Reading a DUF4255 surface: a minibinder, substitution by substitution

The binder covers a patch of its target that is greasy in the middle and charged at the edges. Phenylalanines, a valine and prolines supply the greasy part, largely from strands, while a short helix and several loops add acidic groups, a lysine and exposed backbone. The target is a DUF4255 domain-containing protein from Bacteroidales, and the binder is an 85-residue minibinder. All structures here are computed models, and every reported effect on binding comes from a computational interface score, not from an experiment.

Target sequence: MEEFNITEYVRKIQQSLKVTSGYEFCRISDPKAMEEVIQNSKRCDRFFALDDSQEGMIFQGDGGGWFEHRPVVIFLLGKLSKWPDMTGRERILNEMRSIYRKIVSRLIRDQEHVEALAYLADDSIPFDEIPGEFAGGTAGLFFTFTVDIPLNLEYNGADWQ
Starting binder sequence: SNRHILKLTAFMWKLYAYASKLPSEDEQREAIREVFADSEQAPEIELMIRGSGGANEAIARIVRFLRDRPDLLDRAAARLDELAS

Predicted structure:
């Protein structure tokens, strides 16, 4: 049985949503890495980024099962053709707000089918719009939700000396 | 909470943006120091700055330090907004 894979799930969202299917998917761990991806991209001016750096925790649920609690942070970014560009920024923000709402709709639908998302409704899915200097020459937003990945933590004496 | 993760992420990116405008590592480190200058935790932050190979590493260590310190994060974020305005 394969465990829930955050990267695979998020990449599937990026690929299957028609409007983002042409976005460049990337995983990032820090702002410098994101800036390098944006600066080095020659063919895409739209980005769908998954943050790799978030901490998690293991906890025991009310039913006795064990879970890994992981935040998921997603960036939806678009390059501006010039800087500053107030009209271009607003156009990109409207695009990314629409995409964010569609992704949230998918998450709500998937609650019934994906065990890792069963408790999605127990917290908000907050977002913030990117300040003008956030990633140099881009506009967009980022948002956060969490997953609770079911784990098998049965002790195996063969793993130990 | 998701709101805390959002605030921490926003702070990390704002601090990077603020410091990275400056052309030298010494200036970038000084910009980071300014954000925490009035903080009781300034000595701990200084150790992270001095113990890092560069400003980007210092920022990453500071953000990890802030994960368990929401009051410090709120004060640092407010100070950063003031400095960057």
């Amino acid at each position: 049985m394969e465990e829930f894979n955050i990267t695979e799930y998020v990449r599937k969202i990026q690929q299957s949503l028609k409007v983002t299917s042409g976005y460049e998917f990337c995983r990032i761990s820090d702002p410098k890495a994101m800036e390098e991806v944006i600066q080095n991209s020659k063919r895409c001016d739209r980005f769908f980024a998954l943050d790799d750096s978030q901490e998690g925790m293991i906890f025991q649920g009310d039913g006795g099962g064990w879970f890994e609690h992981r935040p998921v942070v997603i960036f939806l970014l678009g390059k501006l053709s010039k800087w500053p560009d107030m009209t271009g920024r607003e156009r990109i923000l409207n695009e990314m707000r629409s995409i964010y709402r569609k992704i949230v709709s998918r998450l709500i639908r998937d609650q019934e089918h994906v065990e890792a998302l069963a408790y999605l409704a127990d917290d908000s899915i907050p977002f913030d719009e990117i300040p003008g200097e956030f990633a140099g020459g881009t506009a967009g937003l980022f948002f956060t939700f969490t997953v609770d990945i079911p784990l098998n933590l049965e002790y195996n004496g063969a793993d130990w000396q | 909470s998701n709101r805390h993760i959002l605030k921490l992420t926003a702070f990390m990116w704002k601090l990077y943006a603020y410091a990275s405008k400056l052309p030298s590592e010494d200036e970038q480190r000084e910009a980071i120091r300014e954000v925490f200058a009035d903080s009781e935790q300034a000595p701990e932050i200084e150790l992270m700055i001095r113990g890092s190979g560069g400003a980007n590493e210092a920022i990453a260590r500071i953000v990890r330090f802030l994960r368990d310190r929401p009051d410090l994060l709120d004060r640092a974020a407010a100070r950063l907004d003031e400095l960057a305005s």

In the starting model, the binder's first helix does most of the work. Its Leu6, Thr9 and Trp13 lie over target residues such as Phe75, Phe127, Phe134 and Phe142. Asn2 sits near the target's Asp123 and Ser124, and Tyr16 near Pro31, Lys32 and Glu35. From the fourth helix, Arg67 pairs with the target's Glu55. This design is the first baseline. Each candidate changes the current baseline, which is replaced only when a candidate is predicted to do better.

Ile5, on the first helix, packs against the target's Pro71 and Thr144. What would the substitution Ile5Ser do?

Prediction: the candidate is a poorer predicted binder, and the baseline stays. Ser5 only grazes Pro71 and Thr144, although Leu6 picks up contact with Thr144. Serine is smaller and more polar than isoleucine, so lost greasy contact is the likely reason.

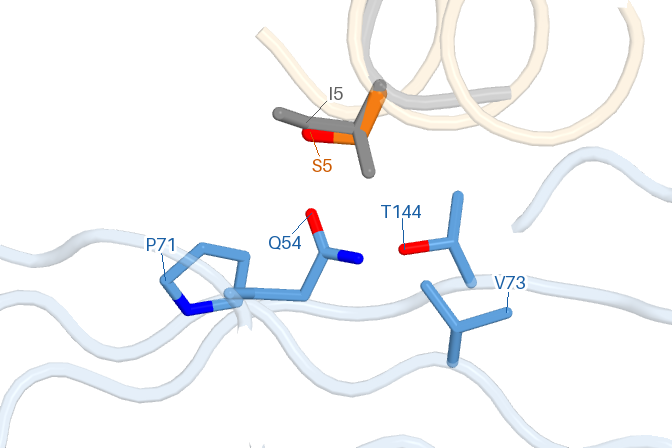
Ile5Ser in close-up, with the old side chain in gray, the new one in orange and the target's Gln54, Pro71, Val73 and Thr144 in blue. Throughout, dashed lines are the polar contacts of just the one model drawn; only those that persist from model to model count as bonds in the text.

Ala17, further along the same helix, has no steady contact with the target. How does Ala17Glu fare?

Prediction: binding is expected to stay about level, so the baseline is kept. Glu17 makes only glancing contact with the target's Glu133, Phe134 and Ala135. With so little contact before or after, a small effect is unsurprising, and an acid beside Glu133 has no obvious partner.

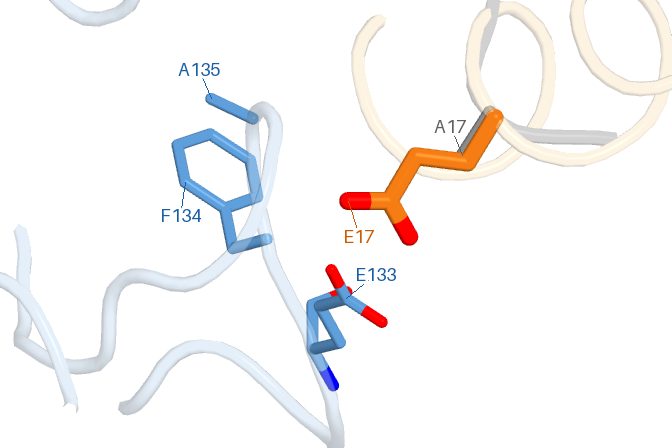
Ala17Glu in close-up, with the target's Glu133, Phe134 and Ala135.

The next candidate combines Asn2His, Arg3Lys, Ile5Thr and Trp13Val. In the baseline, Asn2 bonds to Asp123 through its own backbone and to the backbone of Ser124 through its side chain, and it also packs on Pro126, Thr144 and Phe145. Arg3 packs on Pro126, Ile5 on Pro71 and Thr144, and Trp13 on Pro31, Met34, Phe75 and Phe134. What is the combined effect?

Prediction: the set is predicted to weaken binding and is not adopted. His2 touches Asp123 and Thr146 but keeps neither hydrogen bond, Lys3 has no steady contact, and Thr5 only skims its neighbors. Val13 still packs on Phe75, Ile130, Phe134 and Phe142. Lost polar contact at position 2 may contribute, but the four effects cannot be separated.

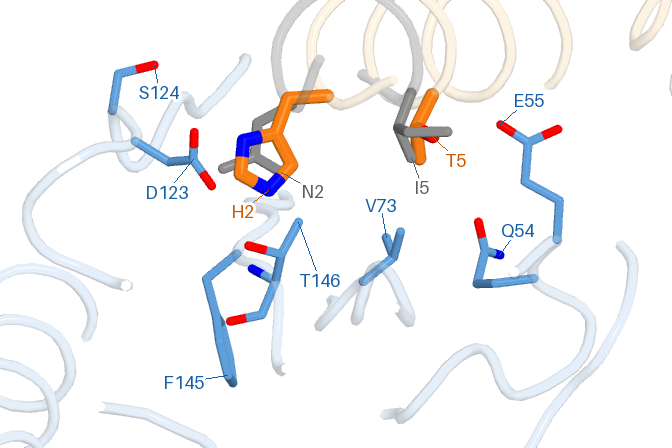
Asn2His and Ile5Thr in close-up, with target residues including Gln54, Val73, Asp123, Ser124 and Thr146.

Tyr16 packs on the target's Pro31, Lys32 and Glu35 and hydrogen-bonds to Glu35. What happens with Tyr16Phe, which removes only the hydroxyl?

Prediction: the modelled interface deteriorates, and the baseline stands. Phe16 still packs on Pro31 and Lys32, but the contact with Glu35 is gone. Since the ring remains, the missing hydrogen bond is the likely cause.

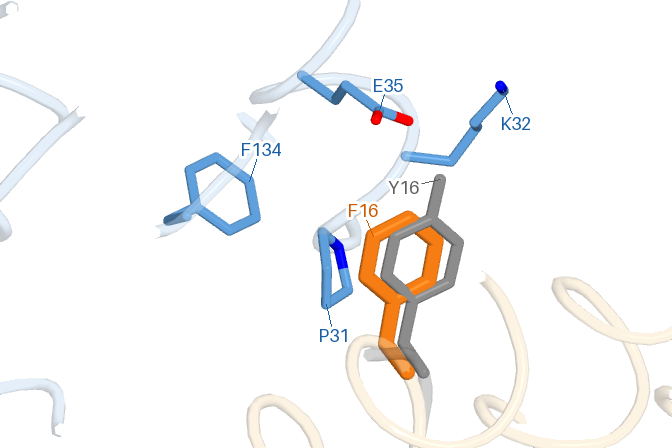
Tyr16Phe in close-up, with the target's Pro31, Lys32, Glu35 and Phe134.

Now take Met12Ser, Tyr16His, Lys21Phe and Arg67Val together. Met12 packs on Pro31, Tyr16 has the contacts just described, Lys21 touches nothing steadily, and Arg67 forms a salt bridge with Glu55 and a hydrogen bond to the backbone of Ser53. Can the interface absorb all four?

Prediction: a large predicted loss, so nothing is carried forward. Ser12 scarcely reaches Pro31, His16 keeps Pro31 alone, Phe21 finds no partner, and Val67 packs on Glu55 without the salt bridge. Losing polar partners at both 16 and 67 plausibly hurts, though no single substitution can be blamed.

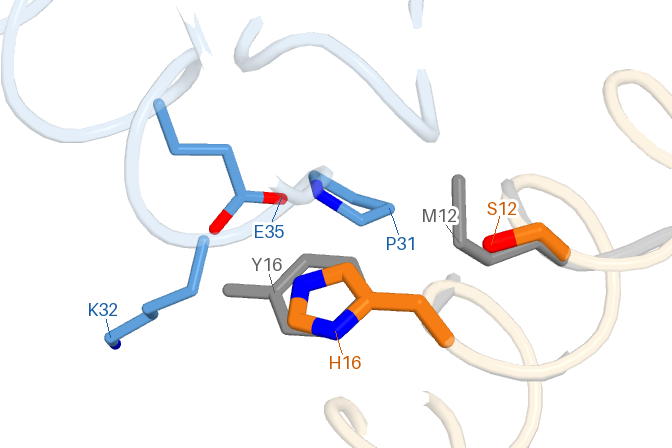
Tyr16His and Met12Ser in close-up, with the target's Pro31, Lys32 and Glu35.

Trp13 packs on the target's Pro31, Met34, Phe75 and Phe134. What does the smaller aromatic in Trp13Tyr do?

Prediction: the candidate is predicted to strengthen binding and becomes the new baseline, carrying Tyr13. Tyr13 keeps all four contacts and adds Ile130. A smaller ring may simply fit this greasy site better.

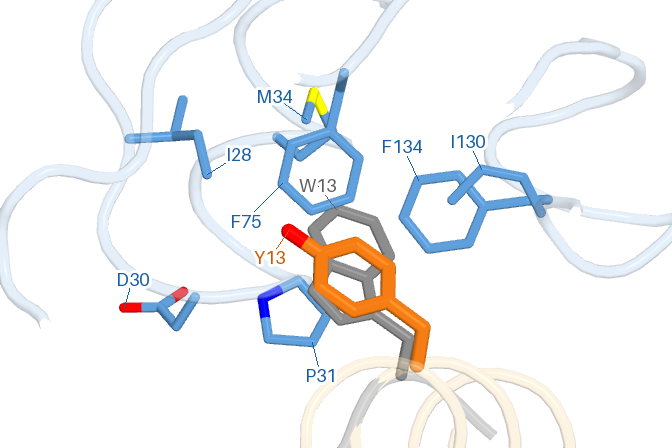
Trp13Tyr in close-up, with target residues including Pro31, Met34, Phe75, Ile130 and Phe134.

The following candidate joins Asn2Thr, Ala10Lys, Tyr13Leu and Arg67Met. Asn2 now bonds to Asp122 through its backbone, and also to Thr146 and the backbone of Ser124. Ala10 lightly touches Asp128 and Phe142, Tyr13 has the contacts just listed, and Arg67 pairs with Glu55. Does the binder hold its place?

Prediction: binding is predicted to weaken greatly, and the baseline remains. The binder is modelled in a different pose: Thr2 now lies by Pro31, Glu35, Phe134 and Ala135, Lys10 pairs with Asp51, Leu13 packs near Pro71 and Val73, and Met67 meets Pro131 and Phe142. Because everything moves at once, the contacts do not show which substitution matters.

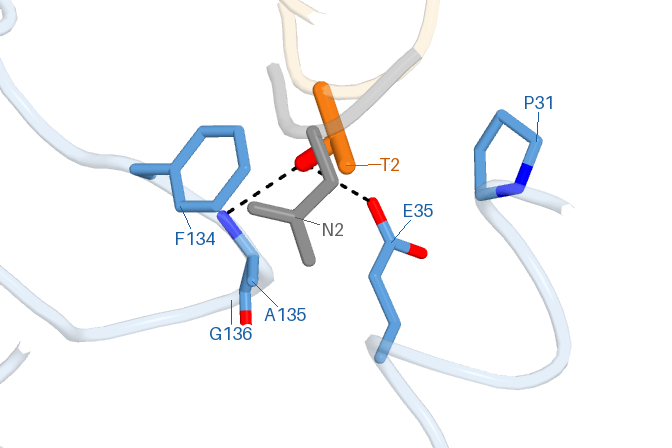
Asn2Thr in close-up, the old binder laid onto the new pose, with target residues including Pro31, Glu35, Phe134 and Ala135.

Tested alone, what does Tyr13Leu do to a side chain that packs on Pro31, Met34, Phe75, Ile130 and Phe134?

Prediction: almost no change in predicted binding, so Tyr13 stays in the baseline. Leu13 packs on Pro131, Phe134 and Phe142 instead, and the binder's Asn56 gains a hydrogen bond to the target's Asp30. Leucine is also greasy, which may be why it serves nearly as well here.

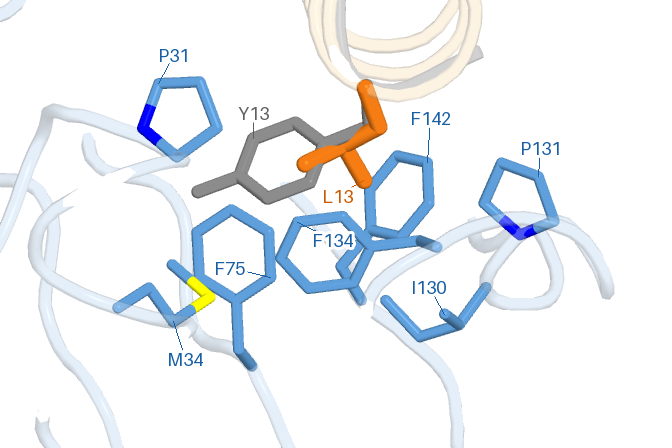
Tyr13Leu in close-up, with target residues including Pro31, Phe75, Pro131, Phe134 and Phe142.

Lys14 packs on the target's Pro131, while Ala84, on the fifth helix, has no steady contact. What follows from Lys14Thr with Ala84Arg?

Prediction: the pair is a better predicted binder, and both substitutions enter the baseline. Thr14 hardly meets Pro131, but Arg84 forms a salt bridge with Glu133, and Ala10 now packs on Phe142. The new pairing of opposite charges is a plausible source of the gain, though the two changes were not tested apart.

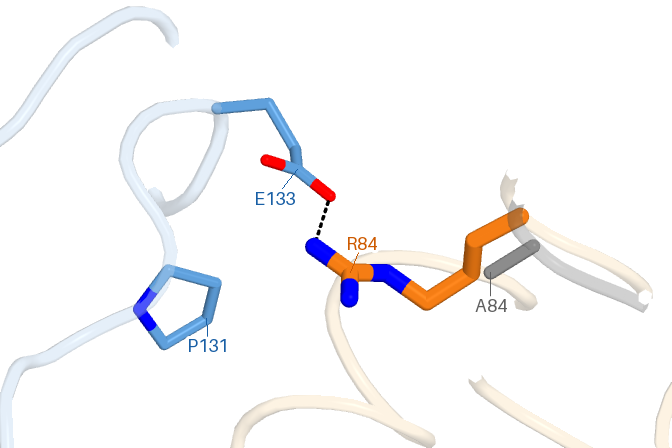
Ala84Arg in close-up, with the target's Pro131 and Glu133.

Asn2 still bonds to Asp122 through its backbone, and to Thr146 and the backbone of Ser124. Arg3 lightly touches Pro126. What would Asn2Asp and Arg3Trp do together?

Prediction: the modelled interface deteriorates, and neither is kept. Asp2 retains the bonds to Asp122 and Thr146 but not the one to Ser124, and Trp3 packs on Pro126. Elsewhere, Ile5 loses Thr144 and Ala10 loses Phe142. Placing a negative charge close to the target's Asp122 is a likely handicap, although Trp3 may share the blame.

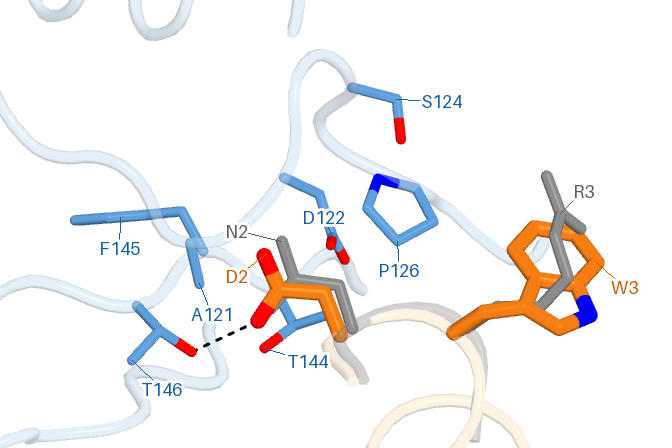
Asn2Asp and Arg3Trp in close-up, with target residues including Asp122, Ser124, Pro126, Phe145 and Thr146.

Four first-helix positions change next: Ile5Met, Leu6Arg, Ala10Glu and Tyr13His. Ile5 packs on Pro71 and Thr144, Leu6 on Pro126, Phe127, Asp128 and Phe142, Ala10 on Phe142, and Tyr13 on its greasy cluster around Phe75 and Phe134. Will the helix still sit down?

Prediction: a severe predicted loss, and the baseline is unchanged. The model finds no dependable placement for this binder, so its contacts cannot be read. Putting charged side chains at positions 6 and 10, against phenylalanines, is a reasonable suspect, but the set does not isolate it.

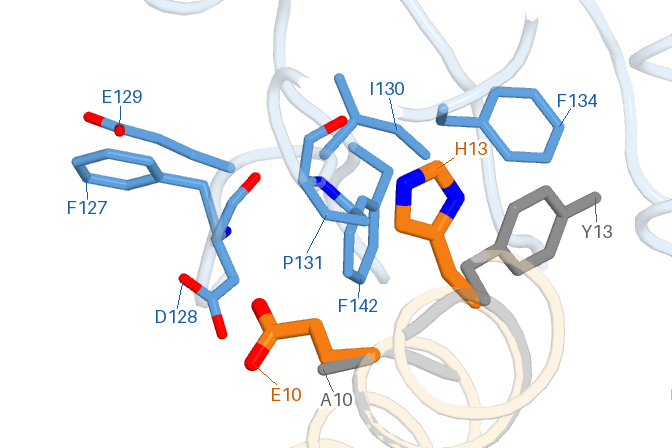
Tyr13His and Ala10Glu in close-up, the variant laid onto the earlier design's pose, with target residues including Phe127, Asp128, Ile130, Phe134 and Phe142.

Consider Tyr16Phe, Ala17Lys, Arg64Ile and Arg84Gln. Tyr16 packs on Pro31, Lys32, Glu35 and Phe134 and hydrogen-bonds to Glu35. Ala17 packs on Phe134, Arg64 has no steady contact, and Arg84 pairs with Glu133. What is the joint result?

Prediction: binding is predicted to diminish sharply, and all four are dropped. Again no trustworthy pose emerges, so there are no new contacts to interpret. Losing the hydroxyl at 16 and the charge at 84 would remove two polar links, a likely but unproven part of the explanation.

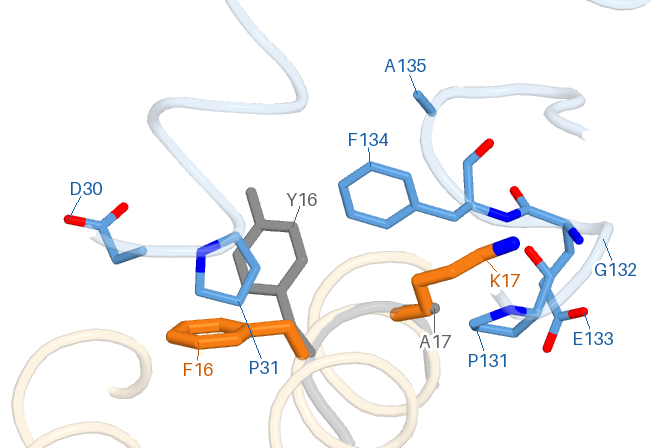
Tyr16Phe and Ala17Lys in close-up, the variant laid onto the earlier design's pose, with target residues including Pro31, Glu133, Phe134 and Ala135.

On the fourth helix, Asn56 packs on the target's Lys32. What does the much larger side chain of Asn56Tyr do?

Prediction: a predicted loss, so Asn56 stays. Tyr56 has no steady contact, and others fade too: Tyr13 with Ile130, Ala17 with Phe134, and Arg84's salt bridge with Glu133. The ring is probably too bulky for this spot.

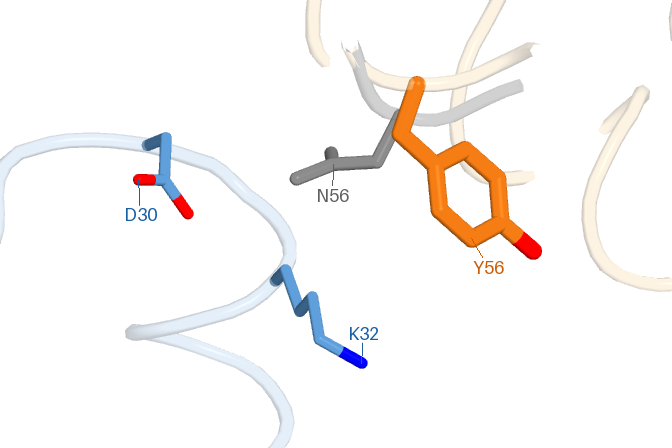
Asn56Tyr in close-up, with the target's Asp30 and Lys32.

And if the same Asn56, still packing on Lys32, becomes smaller and greasy through Asn56Val?

Prediction: predicted binding is essentially unchanged, and the baseline keeps asparagine. Val56 packs on Lys32 as before. Its modest size probably lets it keep that contact.

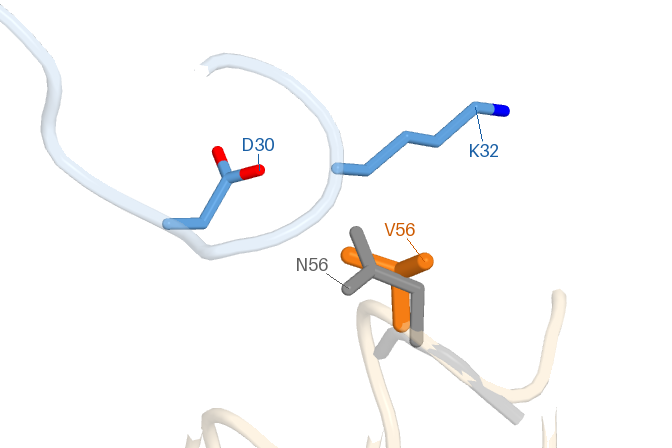
Asn56Val in close-up, with the target's Asp30 and Lys32.

Another set brings Ile5Thr, Ala10Gly, Met12Arg and Leu22Glu. Ile5 packs on Pro71 and Thr144, Ala10 on Phe142 and Met12 on Pro31, while Leu22, in a loop, has no steady contact. Where does this lead?

Prediction: the candidate is predicted to boost binding, and all four substitutions join the baseline. Thr5 keeps Thr144 only, Gly10 just brushes Phe142, and Glu22 remains without contact. Arg12 packs on Asp30 and Pro31 and hydrogen-bonds to Ser53 and the backbone of Ser29. Asn56 gains packing on Asp30, while Asn2 loses Asp122. Arginine's positive charge near Asp30 is the likeliest help, but the set does not prove it.

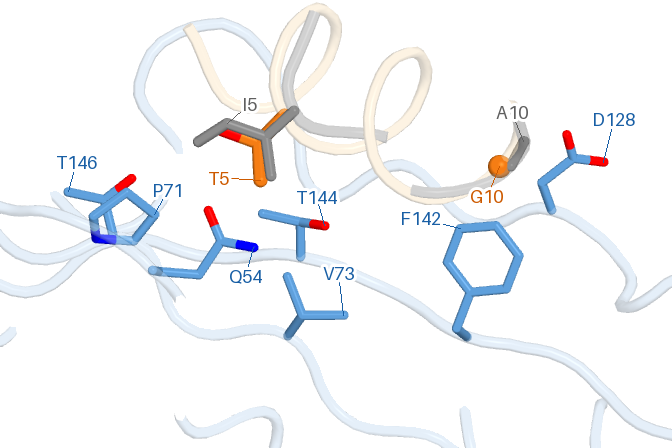
Ile5Thr and Ala10Gly in close-up, with target residues including Pro71, Val73, Asp128, Phe142 and Thr144.

Ala17 packs on the target's Phe134 from within the first helix. What does Ala17Pro do?

Prediction: a large predicted loss, and the baseline holds. Pro17 has no steady contact. Tyr13 shifts toward Ile28 and Asp30, Arg12 loses its packing on Asp30 and Pro31, and Tyr16 loses its hydrogen bond to Glu35. Proline tends to disrupt helices, which could well explain losses at several positions at once.

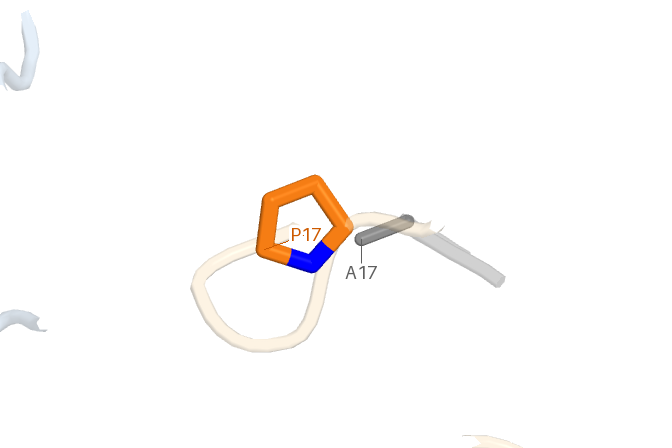
Ala17Pro in close-up, the old binder laid onto the new pose, with no target residue close enough to be drawn.

Next come Gly10Ser, Arg12Gly, Tyr13Phe and Arg64Gln. Gly10 brushes Phe142, Arg12 has the polar contacts described above, Tyr13 packs on Pro31, Met34, Phe75 and Phe134, and Arg64 now forms a salt bridge with Glu55. What do they do together?

Prediction: this is a far poorer predicted binder, and none is adopted. The model offers no reliable pose. Removing two positive charges that face acidic target residues may be costly, but the four changes cannot be told apart.

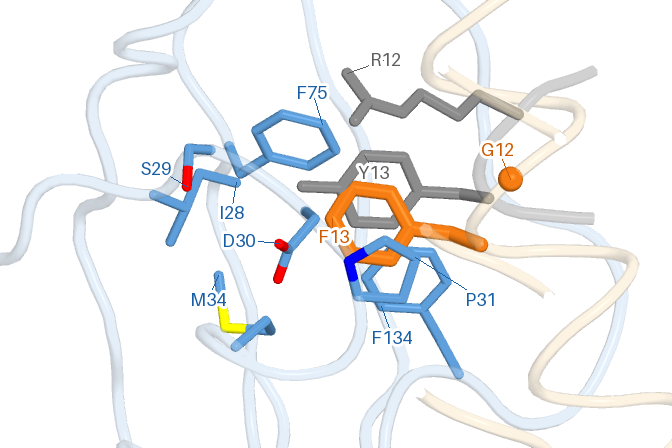
Tyr13Phe and Arg12Gly in close-up, with target residues including Ser29, Asp30, Pro31, Phe75 and Phe134.

Ala17, packed on Phe134, is changed once more. Does the longer, polar side chain of Ala17Gln help?

Prediction: the substitution is predicted to weaken binding, and Ala17 remains. Gln17 hydrogen-bonds to the backbone of Glu133, Leu6 gains Phe143, and Tyr13 reaches Asp30 and Asp51. Yet Tyr16 loses Phe134, and Arg84 loses its salt bridge with Glu133. The new bonds seem not to repay the lost ones.

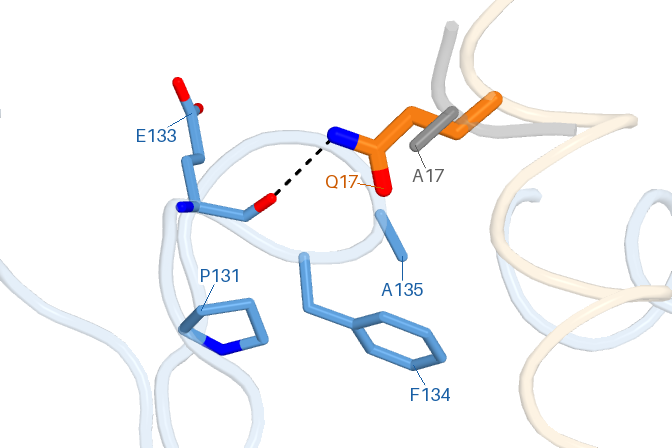
Ala17Gln in close-up, with the target's Pro131, Glu133, Phe134 and Ala135.

The overall best is therefore the baseline completed by Ile5Thr, Ala10Gly, Met12Arg and Leu22Glu, which also carries Trp13Tyr, Lys14Thr and Ala84Arg. It is predicted to bind far better than the starting design, with a confidently modelled interface.

Final binder sequence: SNRHTLKLTGFRYTLYAYASKEPSEDEQREAIREVFADSEQAPEIELMIRGSGGANEAIARIVRFLRDRPDLLDRAAARLDELRS

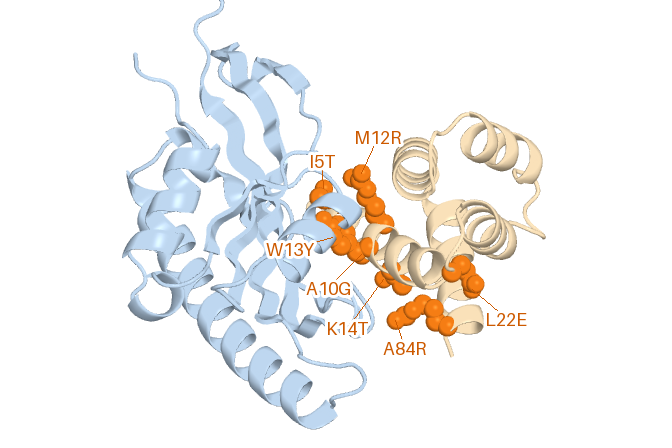
The whole final complex, with the target in pale blue, the binder in pale orange and the side chains that differ from the start as orange spheres.

What, then, does this target want from a binder? The predictions favor a first helix that lays greasy side chains over the phenylalanine-rich center. Leu6 fills that role beside Phe127 and Phe142, and the one set that put a charge there failed badly. At position 13, tyrosine is predicted to beat tryptophan, but leucine does about as well, so the site seems to want a greasy side chain of moderate size rather than strictly an aromatic one. Position 16 gives the clearest lesson: tyrosine offers both a ring for Pro31 and a hydroxyl for Glu35, and losing the hydroxyl alone is predicted to cost binding.

Around the edges, the predictions favor polar and positive groups facing the target's acids and exposed backbone. Arg12 lies by Asp30, Arg64 and Arg67 pair with Glu55, and Arg84 pairs with Glu133. These were only ever changed alongside other residues, so their individual worth is uncertain. Asn2 suits the stretch around Ser124 and Thr146, and every set that replaced it did worse, with the same caution. Position 5 depends on context: serine alone is predicted to hurt, while threonine appears in both a losing set and a winning one.

Some things are best avoided. Position 17 favors small alanine: proline is predicted to be very damaging and glutamine harmful, while glutamate, tried only on the starting design, made little difference. Position 56 tolerates asparagine or valine but not bulky tyrosine. More generally, the predictions advise against negative charge beside the target's acids, charged groups against its phenylalanines, and helix-disrupting residues in the first helix.